# Design review: a three-helix minibinder on a mixed greasy and acidic strand surface

The site poses a problem of mixed chemistry. Its strands show greasy side chains (isoleucine, alanine, proline, phenylalanine) interleaved with acids and a lysine, and a short loop of glycine and asparagine sits at one side. A binder has to cover the greasy patches while giving the charged groups suitable partners, because a charge buried without one is costly.

The target is a gamma-butyrobetaine hydroxylase-like N-terminal domain-containing protein from bacteria; the sequence shown may be one domain of it. Structures and outcomes alike are computed, a prediction model's reading of the interface and not a lab result. Whether any of these designs really binds is unknown.

Target sequence: MRPLDIQPIGNELAIKWEDGTESFISLEKLRRHCPCAGCKGEMDVMGNVYKAPDQPLNARAFQLLRIANVGSYAIQPVWADGHATGLYTFDYLRKVSQAD

Starting binder, 78 residues: SNSRREREARRLLEINLWAVFVAIRSVRKGNISKREAEGYKDRFMREARRVGREYGARRMARRYLRMMEEAWQAFLNQ

Here is the predicted structure of the unmutated complex.
Amino acid sequence: MRPLDIQPIGNELAIKWEDGTESFISLEKLRRHCPCAGCKGEMDVMGNVYKAPDQPLNARAFQLLRIANVGSYAIQPVWADGHATGLYTFDYLRKVSQAD
Amino acid sequence: SNSRREREARRLLEINLWAVFVAIRSVRKGNISKREAEGYKDRFMREARRVGREYGARRMARRYLRMMEEAWQAFLNQ
């Protein structure tokens, strides 16, 4: 399913989906679910995950500067702490919007 | 074609109108102030004017701008 629009407004990312439904994801939740290897770790072929210990995130980590479109299938948030390595597919955005 | 261009202009204008409602929602949820939401509303109205210019759709854009302003004023009165 594809979004018709994605708008960061205040502390949330608002998504209008092509079926007319809407998702609202807090920027904190979006950042904490960053799918990049540095945030989630790297998985080997045996399923083991190797990840460096987390550093504390500061307020700039949750401040969204902009979103870049990646092809027709994903977005790449650019955060004020310099983090921009997460590629969020539209399917992943739906998953994150539904996660507790 | 002119019809494709008109459909795209309408789509972009509808998105900006929707975004005004999202900004209003964000105030009601306590996530942003009315002043901040007005800044968002002003940005979306500027985008709607740009769509009118770039797609040759100024009359359509004026209709959506009126709807955006009316939604905002209705919000302020409640």
């Amino acid at each position: 399913m594809r979004p018709l629009d994605i708008q960061p407004i205040g502390n949330e990312l608002a998504i209008k989906w092509e079926d007319g439904t809407e998702s609202f994801i807090s920027l904190e939740k979006l950042r904490r679910h960053c799918p990049c290897a540095g945030c989630k770790g790297e998985m080997d072929v045996m399923g083991n995950v190797y990840k460096a210990p987390d550093q504390p995130l500061n307020a700039r980590a949750f401040q969204l500067l902009r979103i870049a479109n990646v092809g027709s299938y994903a977005i790449q948030p650019v955060w004020a702490d310099g983090h921009a390595t997460g590629l969020y597919t539209f399917d992943y955005l739906r998953k994150v919007s539904q996660a507790d | 074609s002119n019809s494709r261009r008109e459909r795209e202009a309408r789509r972009l204008l509808e998105i900006n109108l929707w975004a005004v409602f999202v900004a209003i929602r964000s105030v009601r949820k306590g996530n942003i102030s009315k002043r901040e939401a007005e800044g968002y509303k002003d940005r979306f109205m500027r985008e709607a004017r740009r769509v009118g210019r770039e797609y040759g759709a100024r009359r359509m854009a004026r209709r959506y701008l009126r709807m955006m302003e009316e939604a905002w004023q209705a919000f302020l009165n409640q």

In the starting model, the binder's helix 1 supplied Ile15 against the target's Asp5, Trp18 across Asp5, Ala14, Ile15 and Lys16 with a hydrogen bond to Glu22, Val22 against Ile9, Ala14 and Phe24, and Arg25 in a salt bridge with Glu12 while lying on Phe24. Asn31, in the following loop, met Asn11 and hydrogen-bonded to Glu12. From helix 2, Tyr40 covered Ile9 and hydrogen-bonded to the backbone of Gly10, and Phe44 covered Gln7 and Ile9. This was the first running best.

## Ala19 to Ser, Ser26 to Thr, Tyr40 to His

Ala19 lightly touched the target's Gln7 and Ile9, and Ser26 grazed Ile9 and Glu12. Tyr40 did more, covering Ile9 and hydrogen-bonding to Gly10's backbone. The predicted change in binding for this trio was a large decrease, and the starting design stayed the running best. The model gave no dependable placement, so no new contacts can be read. Histidine's smaller, more polar ring may have suited Ile9 less well, but the three mutations were not separated.

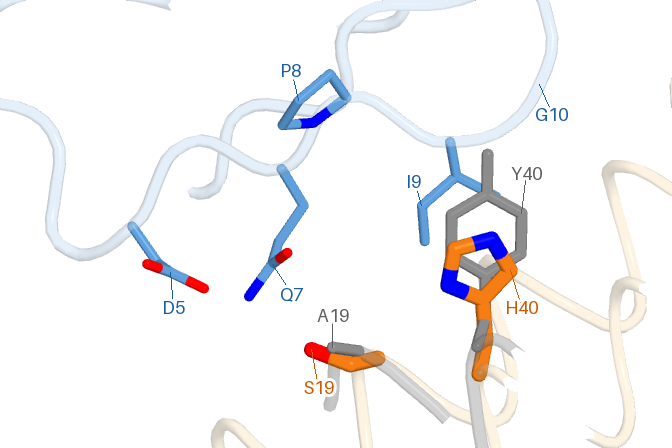
Close-up of Tyr40 to His and Ala19 to Ser, old side chains gray and new ones orange, with target residues Asp5, Gln7, Pro8, Ile9 and Gly10 in blue. These views use one predicted model apiece and draw its polar contacts as dashes; the text counts only contacts that most of the models share.

## Ile15 to Asn, Arg25 to Ala, Phe44 to Tyr

Ile15 rested on the target's Asp5, Arg25 paired with Glu12 and covered Phe24, and Phe44 covered Gln7 and Ile9. What this set produced, where the target is concerned, was weaker predicted binding, by a plain margin; it was not carried forward. Asn15 kept Asp5 and gained a hydrogen bond to Leu4's backbone, but Ala25 reached nothing steadily and Tyr44 only brushed its old partners. The binder's Lys29 picked up Glu12, while Val22 lost Ala14 and Phe24. Losing arginine's charge and length is a likely part of the cause.

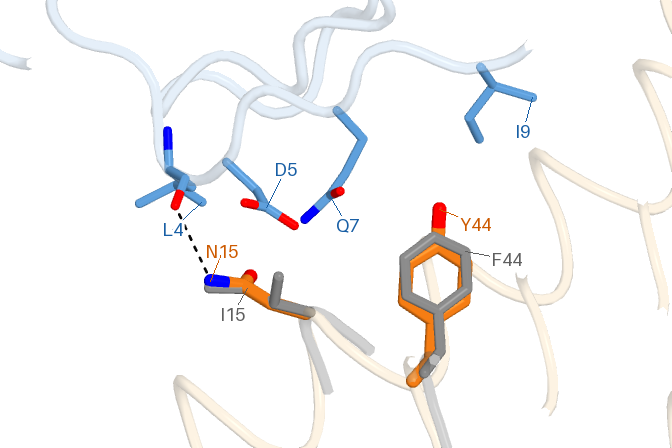
Close-up of Ile15 to Asn and Phe44 to Tyr, with target residues Leu4, Asp5, Gln7 and Ile9.

## Arg11 to Met, Arg25 to Leu, Phe44 to Leu

Arg11 lightly touched the target's Leu4; Arg25 and Phe44 held the contacts just described for the starting design. Per the run, this combination appeared to compromise binding severely, and the starting design remained the running best. The predicted pose was too uncertain to read contacts from. Leucine cannot answer the charge on Glu12, which probably hurt, though the loss of Phe44's aromatic ring came in the same variant.

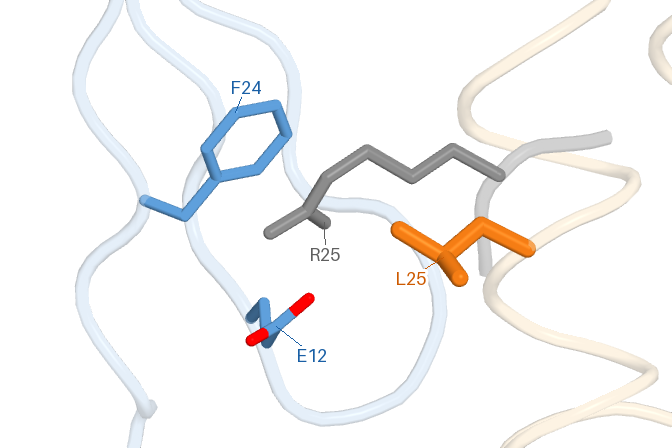
Close-up of Arg25 to Leu, with target residues Glu12 and Phe24.

## Ile15 to Leu, Tyr40 to Met

Ile15 sat on the target's Asp5, and Tyr40 on Ile9 with its hydrogen bond to Gly10's backbone. Per the model, the pair probably impaired recognition of the target, and by a wide margin; the running best did not change. Leu15 covered Leu4 as well as Asp5, and Met40 still covered Ile9, but the bond to Gly10 was gone and the binder's Phe44 had lost Gln7 and Ile9. Methionine has no hydroxyl to replace tyrosine's, a plausible contributor.

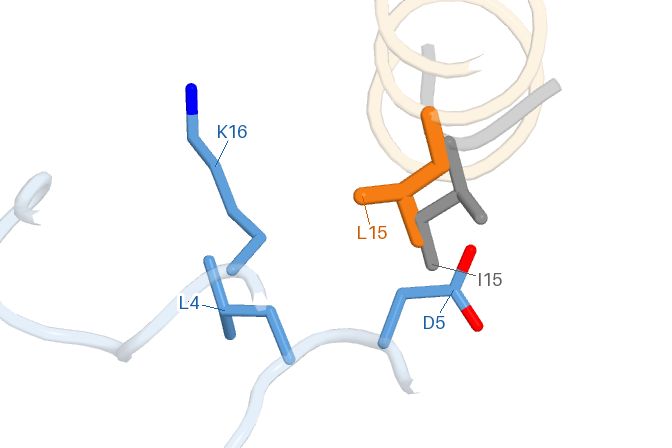
Close-up of Ile15 to Leu, with target residues Leu4, Asp5 and Lys16.

## Trp18 to Arg, Arg43 to His, Phe44 to Tyr

Trp18 spanned the target's Asp5, Ala14, Ile15 and Lys16 and hydrogen-bonded to Glu22. Arg43 merely skimmed Gln7 and Pro8, and Phe44 covered Gln7 and Ile9. As a result of these mutations, much predicted affinity toward the target was lost, and the starting design was kept. No trustworthy pose emerged. One likely reason is that arginine lacks tryptophan's broad greasy face and brings a positive charge near Lys16.

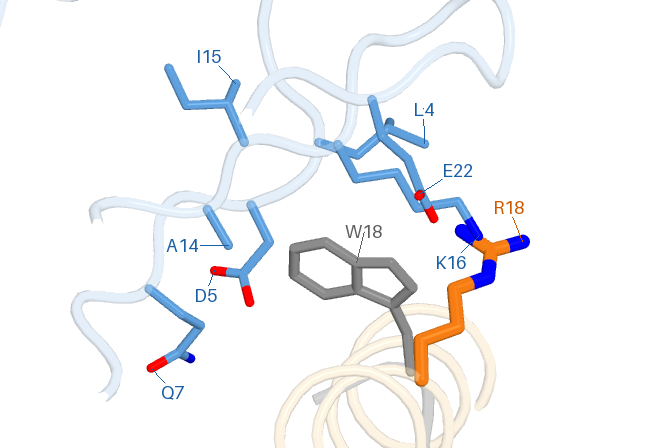
Close-up of Trp18 to Arg, the variant laid onto the earlier design's pose, with target residues Leu4, Asp5, Gln7, Ala14, Ile15, Lys16 and Glu22.

## Ile15 to Gly, Lys34 to Arg, Met67 to Arg

Ile15 rested on the target's Asp5; Lys34 and Met67 had no steady contact with the target. Predicted binding of this binder to the target, given the three mutations, rose by a plain margin, and the variant became the new running best. Gly15 only skimmed Asp5, and neither new arginine reached the target. Elsewhere, the binder's Arg25 moved its salt bridge from Glu12 to Glu22, Lys29 paired with Glu12, and Val22 kept Ile9 but lost Ala14 and Phe24. Removing a greasy side chain from beside an acid may have helped, but the gain belongs to the set.

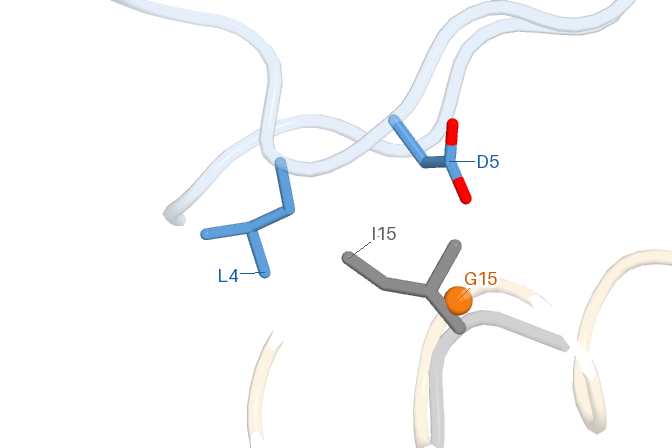
Close-up of Ile15 to Gly, with target residues Leu4 and Asp5.

## Arg25 to Val, Tyr40 to Phe

In the new running best, Arg25 paired with the target's Glu22, while Tyr40 covered Ile9 and hydrogen-bonded to Gly10's backbone. The predicted change in binding was a large decrease, so this variant was set aside. Val25 made no steady contact. Phe40 still covered Ile9 but without the hydrogen bond. The variant gave up a charge and a hydroxyl together, and either loss could account for the drop.

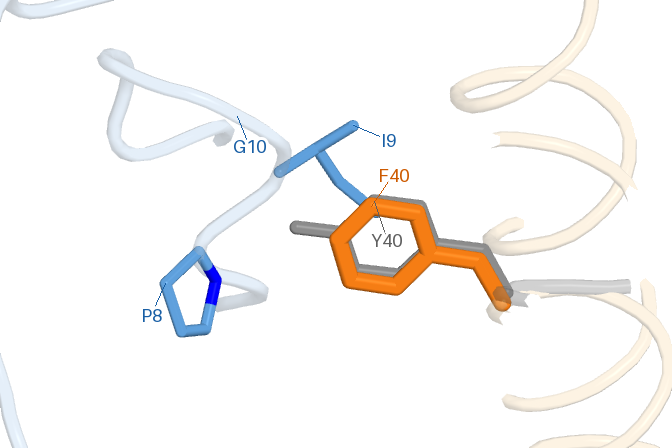
Close-up of Tyr40 to Phe, with target residues Pro8, Ile9 and Gly10.

## Gly15 to Arg, Val22 to Phe

Gly15 skimmed the target's Asp5, and Val22 covered Ile9. What the two mutations produced was far weaker predicted binding, and the running best stood. Yet the contacts multiplied: Arg15 formed a salt bridge with Asp5 and a hydrogen bond to Leu4's backbone, and Phe22 spread over Gln7, Ile9, Ala14, Ile15, Lys16, Glu22 and Phe24. The binder's Trp18, however, lost Gln7, Ala14 and Ile15. Phenylalanine's bulk probably took space the tryptophan had used.

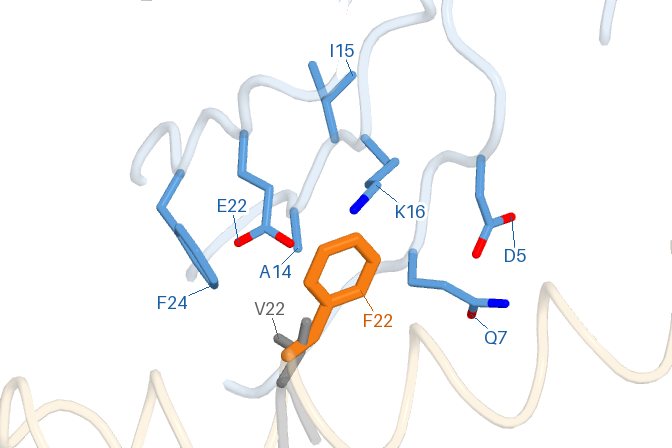
Close-up of Val22 to Phe, with target residues Asp5, Gln7, Ala14, Ile15, Lys16, Glu22 and Phe24.

## Val22 to Ile, Arg25 to Phe, Asn31 to Phe

Val22 covered the target's Ile9, Arg25 paired with Glu22, and Asn31 made light contact with Asn11 and Glu12. Per the run, the trio appeared to compromise binding badly, and it was not adopted. The model could not place the binder reliably. Two phenylalanines had replaced polar side chains near acids, a poor chemical match that may explain much of the loss.

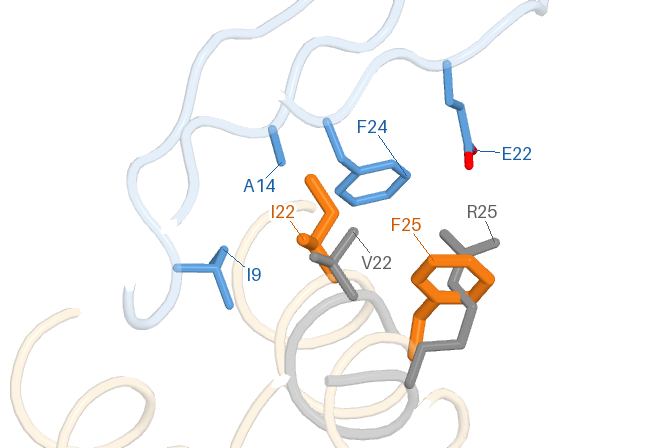
Close-up of Val22 to Ile and Arg25 to Phe, with target residues Ile9, Ala14, Glu22 and Phe24.

## Trp18 to Tyr, Val22 to Tyr, Tyr40 to Met

Trp18 now covered the target's Gln7 as well as Asp5, Ala14, Ile15 and Lys16, and still hydrogen-bonded to Glu22. Val22 and Tyr40 both covered Ile9, with Tyr40 also bonded to Gly10's backbone. Per the model, these changes probably impaired recognition of the target greatly, leaving the running best in place. No dependable contacts were predicted. Tyrosine is smaller than tryptophan and much larger than valine, so both swaps may have upset the fit.

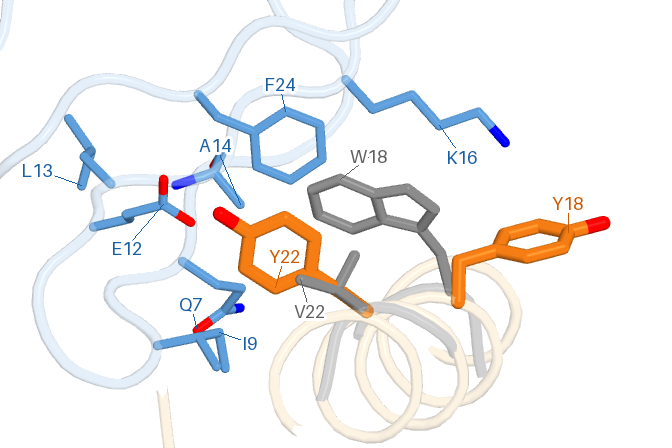
Close-up of Trp18 to Tyr and Val22 to Tyr, the variant laid onto the earlier design's pose, with target residues Gln7, Ile9, Glu12, Leu13, Ala14, Lys16 and Phe24.

## Asn16 to Ser, Tyr40 to Leu

Asn16 touched the target's Asp5 lightly, and Tyr40 held Ile9 and the backbone of Gly10. As a result of this pair, predicted affinity was lost by a wide margin, and the variant was dropped. Ser16 kept the same light touch, and Leu40 still covered Ile9, but the hydrogen bond to Gly10 disappeared. Leucine offers neither an aromatic ring nor a hydroxyl, which is the likelier source of trouble.

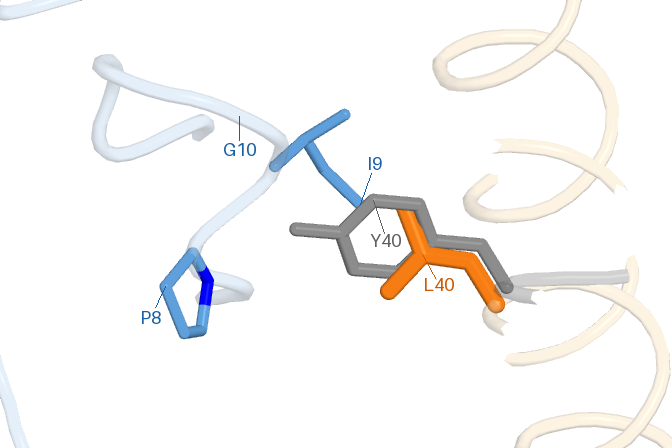
Close-up of Tyr40 to Leu, with target residues Pro8, Ile9 and Gly10.

## Arg11 to Lys, Trp18 to Ile

Arg11 hydrogen-bonded to the backbone of the target's Leu4, and Trp18 kept its broad contact and its bond to Glu22. Predicted binding to the target, given both mutations, dropped steeply, and the running best was retained. The pose could not be trusted. Isoleucine is greasy but much smaller than tryptophan and cannot hydrogen-bond through its side chain, which may have left Glu22 unanswered.

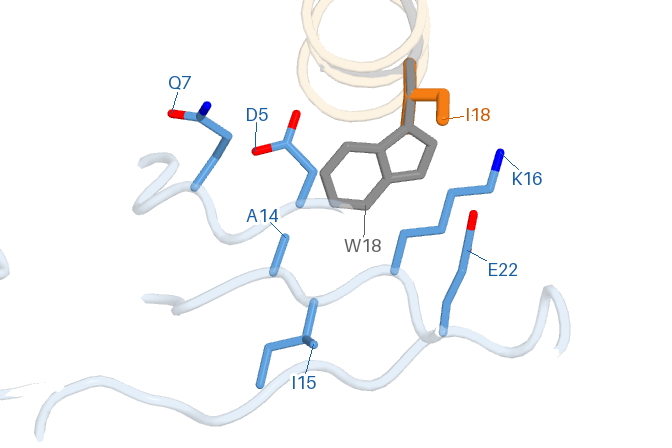
Close-up of Trp18 to Ile, the variant laid onto the earlier design's pose, with target residues Asp5, Gln7, Ala14, Ile15, Lys16 and Glu22.

## Lys29 to Asp, Asn31 to Arg

Lys29 formed a salt bridge with the target's Glu12, and Asn31 lightly touched Asn11 and Glu12. The predicted change in binding was a decrease, plain but not extreme, and the variant was not kept. Asp29 had no steady partner, while Arg31 took over the salt bridge with Glu12. The replacement charge evidently did not make up for the whole change; placing an acid near Glu12 may have been unfavorable.

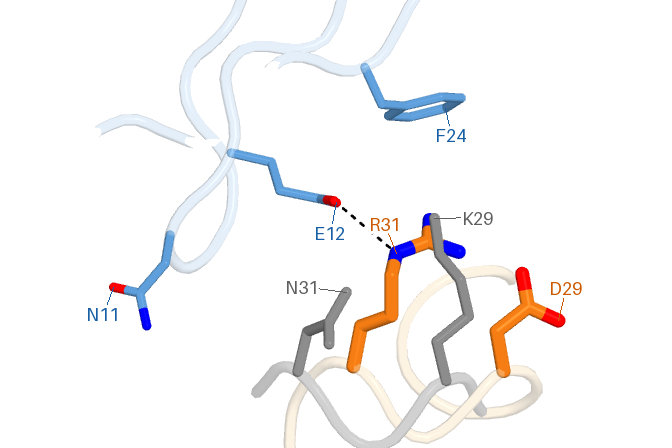
Close-up of Asn31 to Arg and Lys29 to Asp, with target residues Asn11, Glu12 and Phe24.

## Asn16 to Phe, Val22 to Thr, Ser26 to Asn

Asn16 touched the target's Asp5 lightly, Val22 covered Ile9, and Ser26 grazed Ile9. What this trio produced was much weaker predicted binding, and the running best held. No settled pose was available to show new contacts. Threonine is close to valine in size but more polar, so it may have suited greasy Ile9 less well; the bulky Phe16 is an equally open explanation.

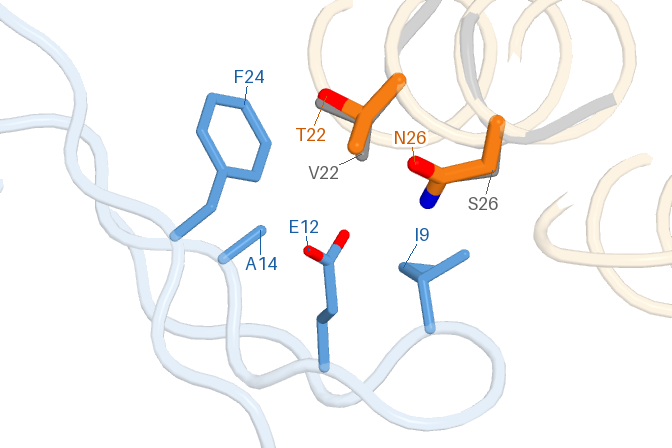
Close-up of Val22 to Thr and Ser26 to Asn, the variant laid onto the earlier design's pose, with target residues Ile9, Glu12, Ala14 and Phe24.

## Asn16 to Pro, Arg63 to Glu

Asn16 touched the target's Asp5 lightly, and Arg63, on helix 3, had no steady contact. Per the run, the pair appeared to boost binding by a plain margin, and this variant became the running best. Pro16 touched Asp5 as lightly as before, and Glu63 stayed clear of the target. The binder's Val22 regained Ala14 and Phe24, and Arg25 returned from Glu22 to Glu12 as Lys29 let go of it. The better-covered greasy patch fits the gain, but the contacts do not show how either mutation caused it.

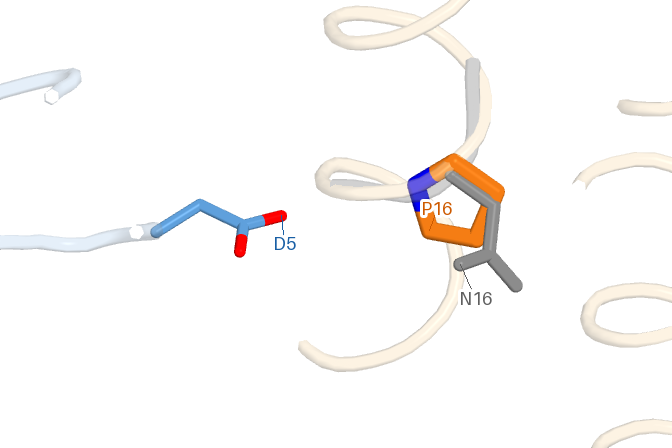
Close-up of Asn16 to Pro, with target residue Asp5.

## Arg5 to Glu, Tyr55 to Arg

Neither Arg5 nor Tyr55 had a steady contact with the target. Per the model, the two mutations probably impaired recognition of the target, by a plain margin, and they were not carried forward. Both new residues also stayed away from the target. Even so, the binder's Tyr40 lost its bond to Gly10's backbone and Phe44 lost Gln7 and Ile9. Any effect was therefore presumably indirect, and the contacts do not reveal its route.

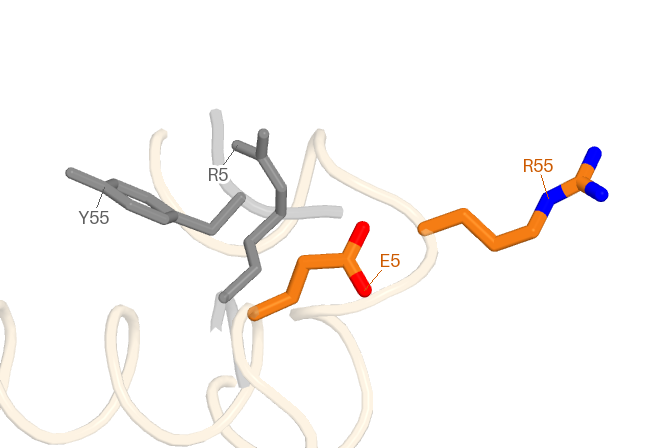
Arg5 to Glu and Tyr55 to Arg, with the old binder laid onto the new pose; no target residue is close enough to be drawn.

## Ala19 to Leu, Ser26 to Thr, Phe44 to Val

Ala19 brushed the target's Gln7 and Ile9, Ser26 brushed Ile9, and Phe44 covered both. As a result of these mutations, predicted affinity fell sharply, and the running best was unchanged. Leu19 now covered Gln7 and Thr26 covered Ile9, but Val44 reached nothing steadily. The binder's Trp18 lost Gln7, Val22 lost Ala14, and Arg25 swapped Glu12 for Glu22. Valine is probably too small to replace phenylalanine here, though the bulkier Leu19 may also have disturbed the fit.

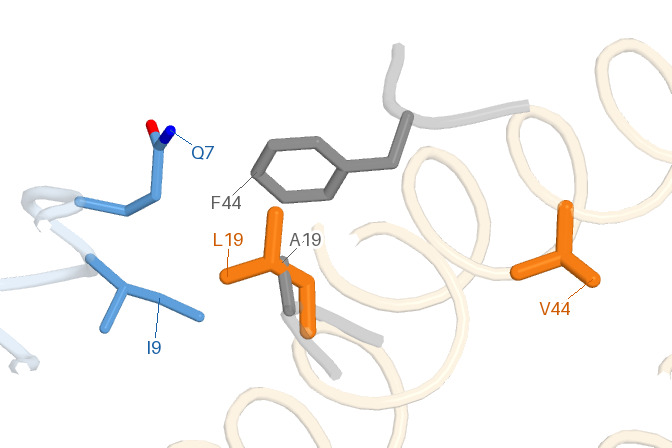
Close-up of Ala19 to Leu and Phe44 to Val, with target residues Gln7 and Ile9.

## Gly15 to Lys, Glu38 to Arg, Arg43 to Glu

Gly15 skimmed the target's Asp5, Glu38 had no steady contact, and Arg43 skimmed Gln7 and Pro8. Predicted binding to the target, given all three mutations, stayed about level, so the running best was kept. Lys15 covered Asp5 and hydrogen-bonded to Ile6's backbone, while Arg38 and Glu43 had no steady contact. A positive charge suits Asp5, but any benefit was not enough to show in the combined result.

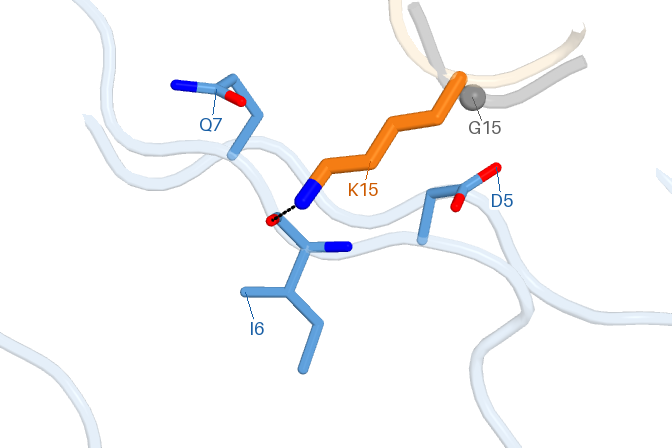
Close-up of Gly15 to Lys, with target residues Asp5, Ile6 and Gln7.

## The overall best

The best design was the variant with Asn16 to Pro and Arg63 to Glu, built on the earlier Ile15 to Gly, Lys34 to Arg and Met67 to Arg. It was predicted to bind far better than the starting design, with a confidently modelled interface.

Final binder: SNSRREREARRLLEGPLWAVFVAIRSVRKGNISRREAEGYKDRFMREARRVGREYGARRMAREYLRRMEEAWQAFLNQ

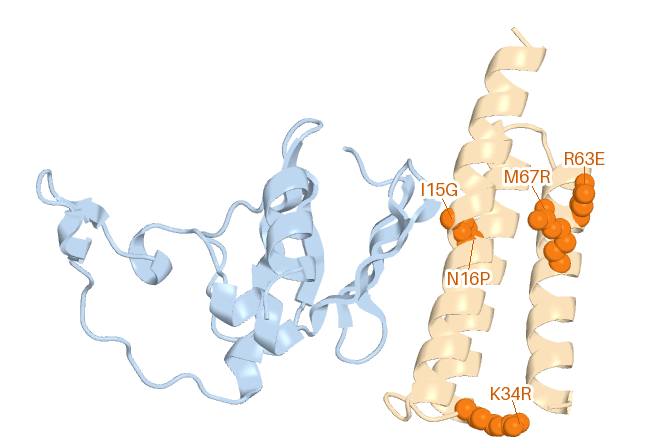
The whole final complex, target pale blue and binder pale orange, with the side chains that differ from the start as orange spheres.

## What this target wants from a binder

The predictions favor keeping a compact set of contacts. Position 18 wants tryptophan: its broad aromatic face covered Ala14, Ile15 and Lys16 while it hydrogen-bonded to Glu22, and arginine, tyrosine and isoleucine all came in much weaker variants. Position 22 wants valine, small and greasy, against Ile9, Ala14 and Phe24; isoleucine, phenylalanine, tyrosine and threonine all accompanied large losses.

Position 25 wants arginine, which can pair with Glu12 or Glu22; every uncharged replacement tried accompanied a loss. Position 40 wants tyrosine, both for Ile9 and for Gly10's backbone. Phenylalanine, methionine and leucine kept the first contact but not the second, and histidine fared no better. Position 44 wants phenylalanine over Gln7 and Ile9, as tyrosine, leucine and valine all appeared in weaker variants. All these swaps were tested alongside others, so each preference is a consistent pattern, not an isolated effect.

Near Glu12, an acid at position 29 and phenylalanine at position 31 are best avoided, again with that doubt. Position 15, beside Asp5, favored glycine over isoleucine within a winning set, and lysine there came out level; arginine's extra contacts did not rescue its variant. At position 16, proline belonged to a winning pair, while serine and phenylalanine accompanied large losses. Finally, more contacts did not guarantee a better prediction, and mutations far from the target could still coincide with a disturbed interface.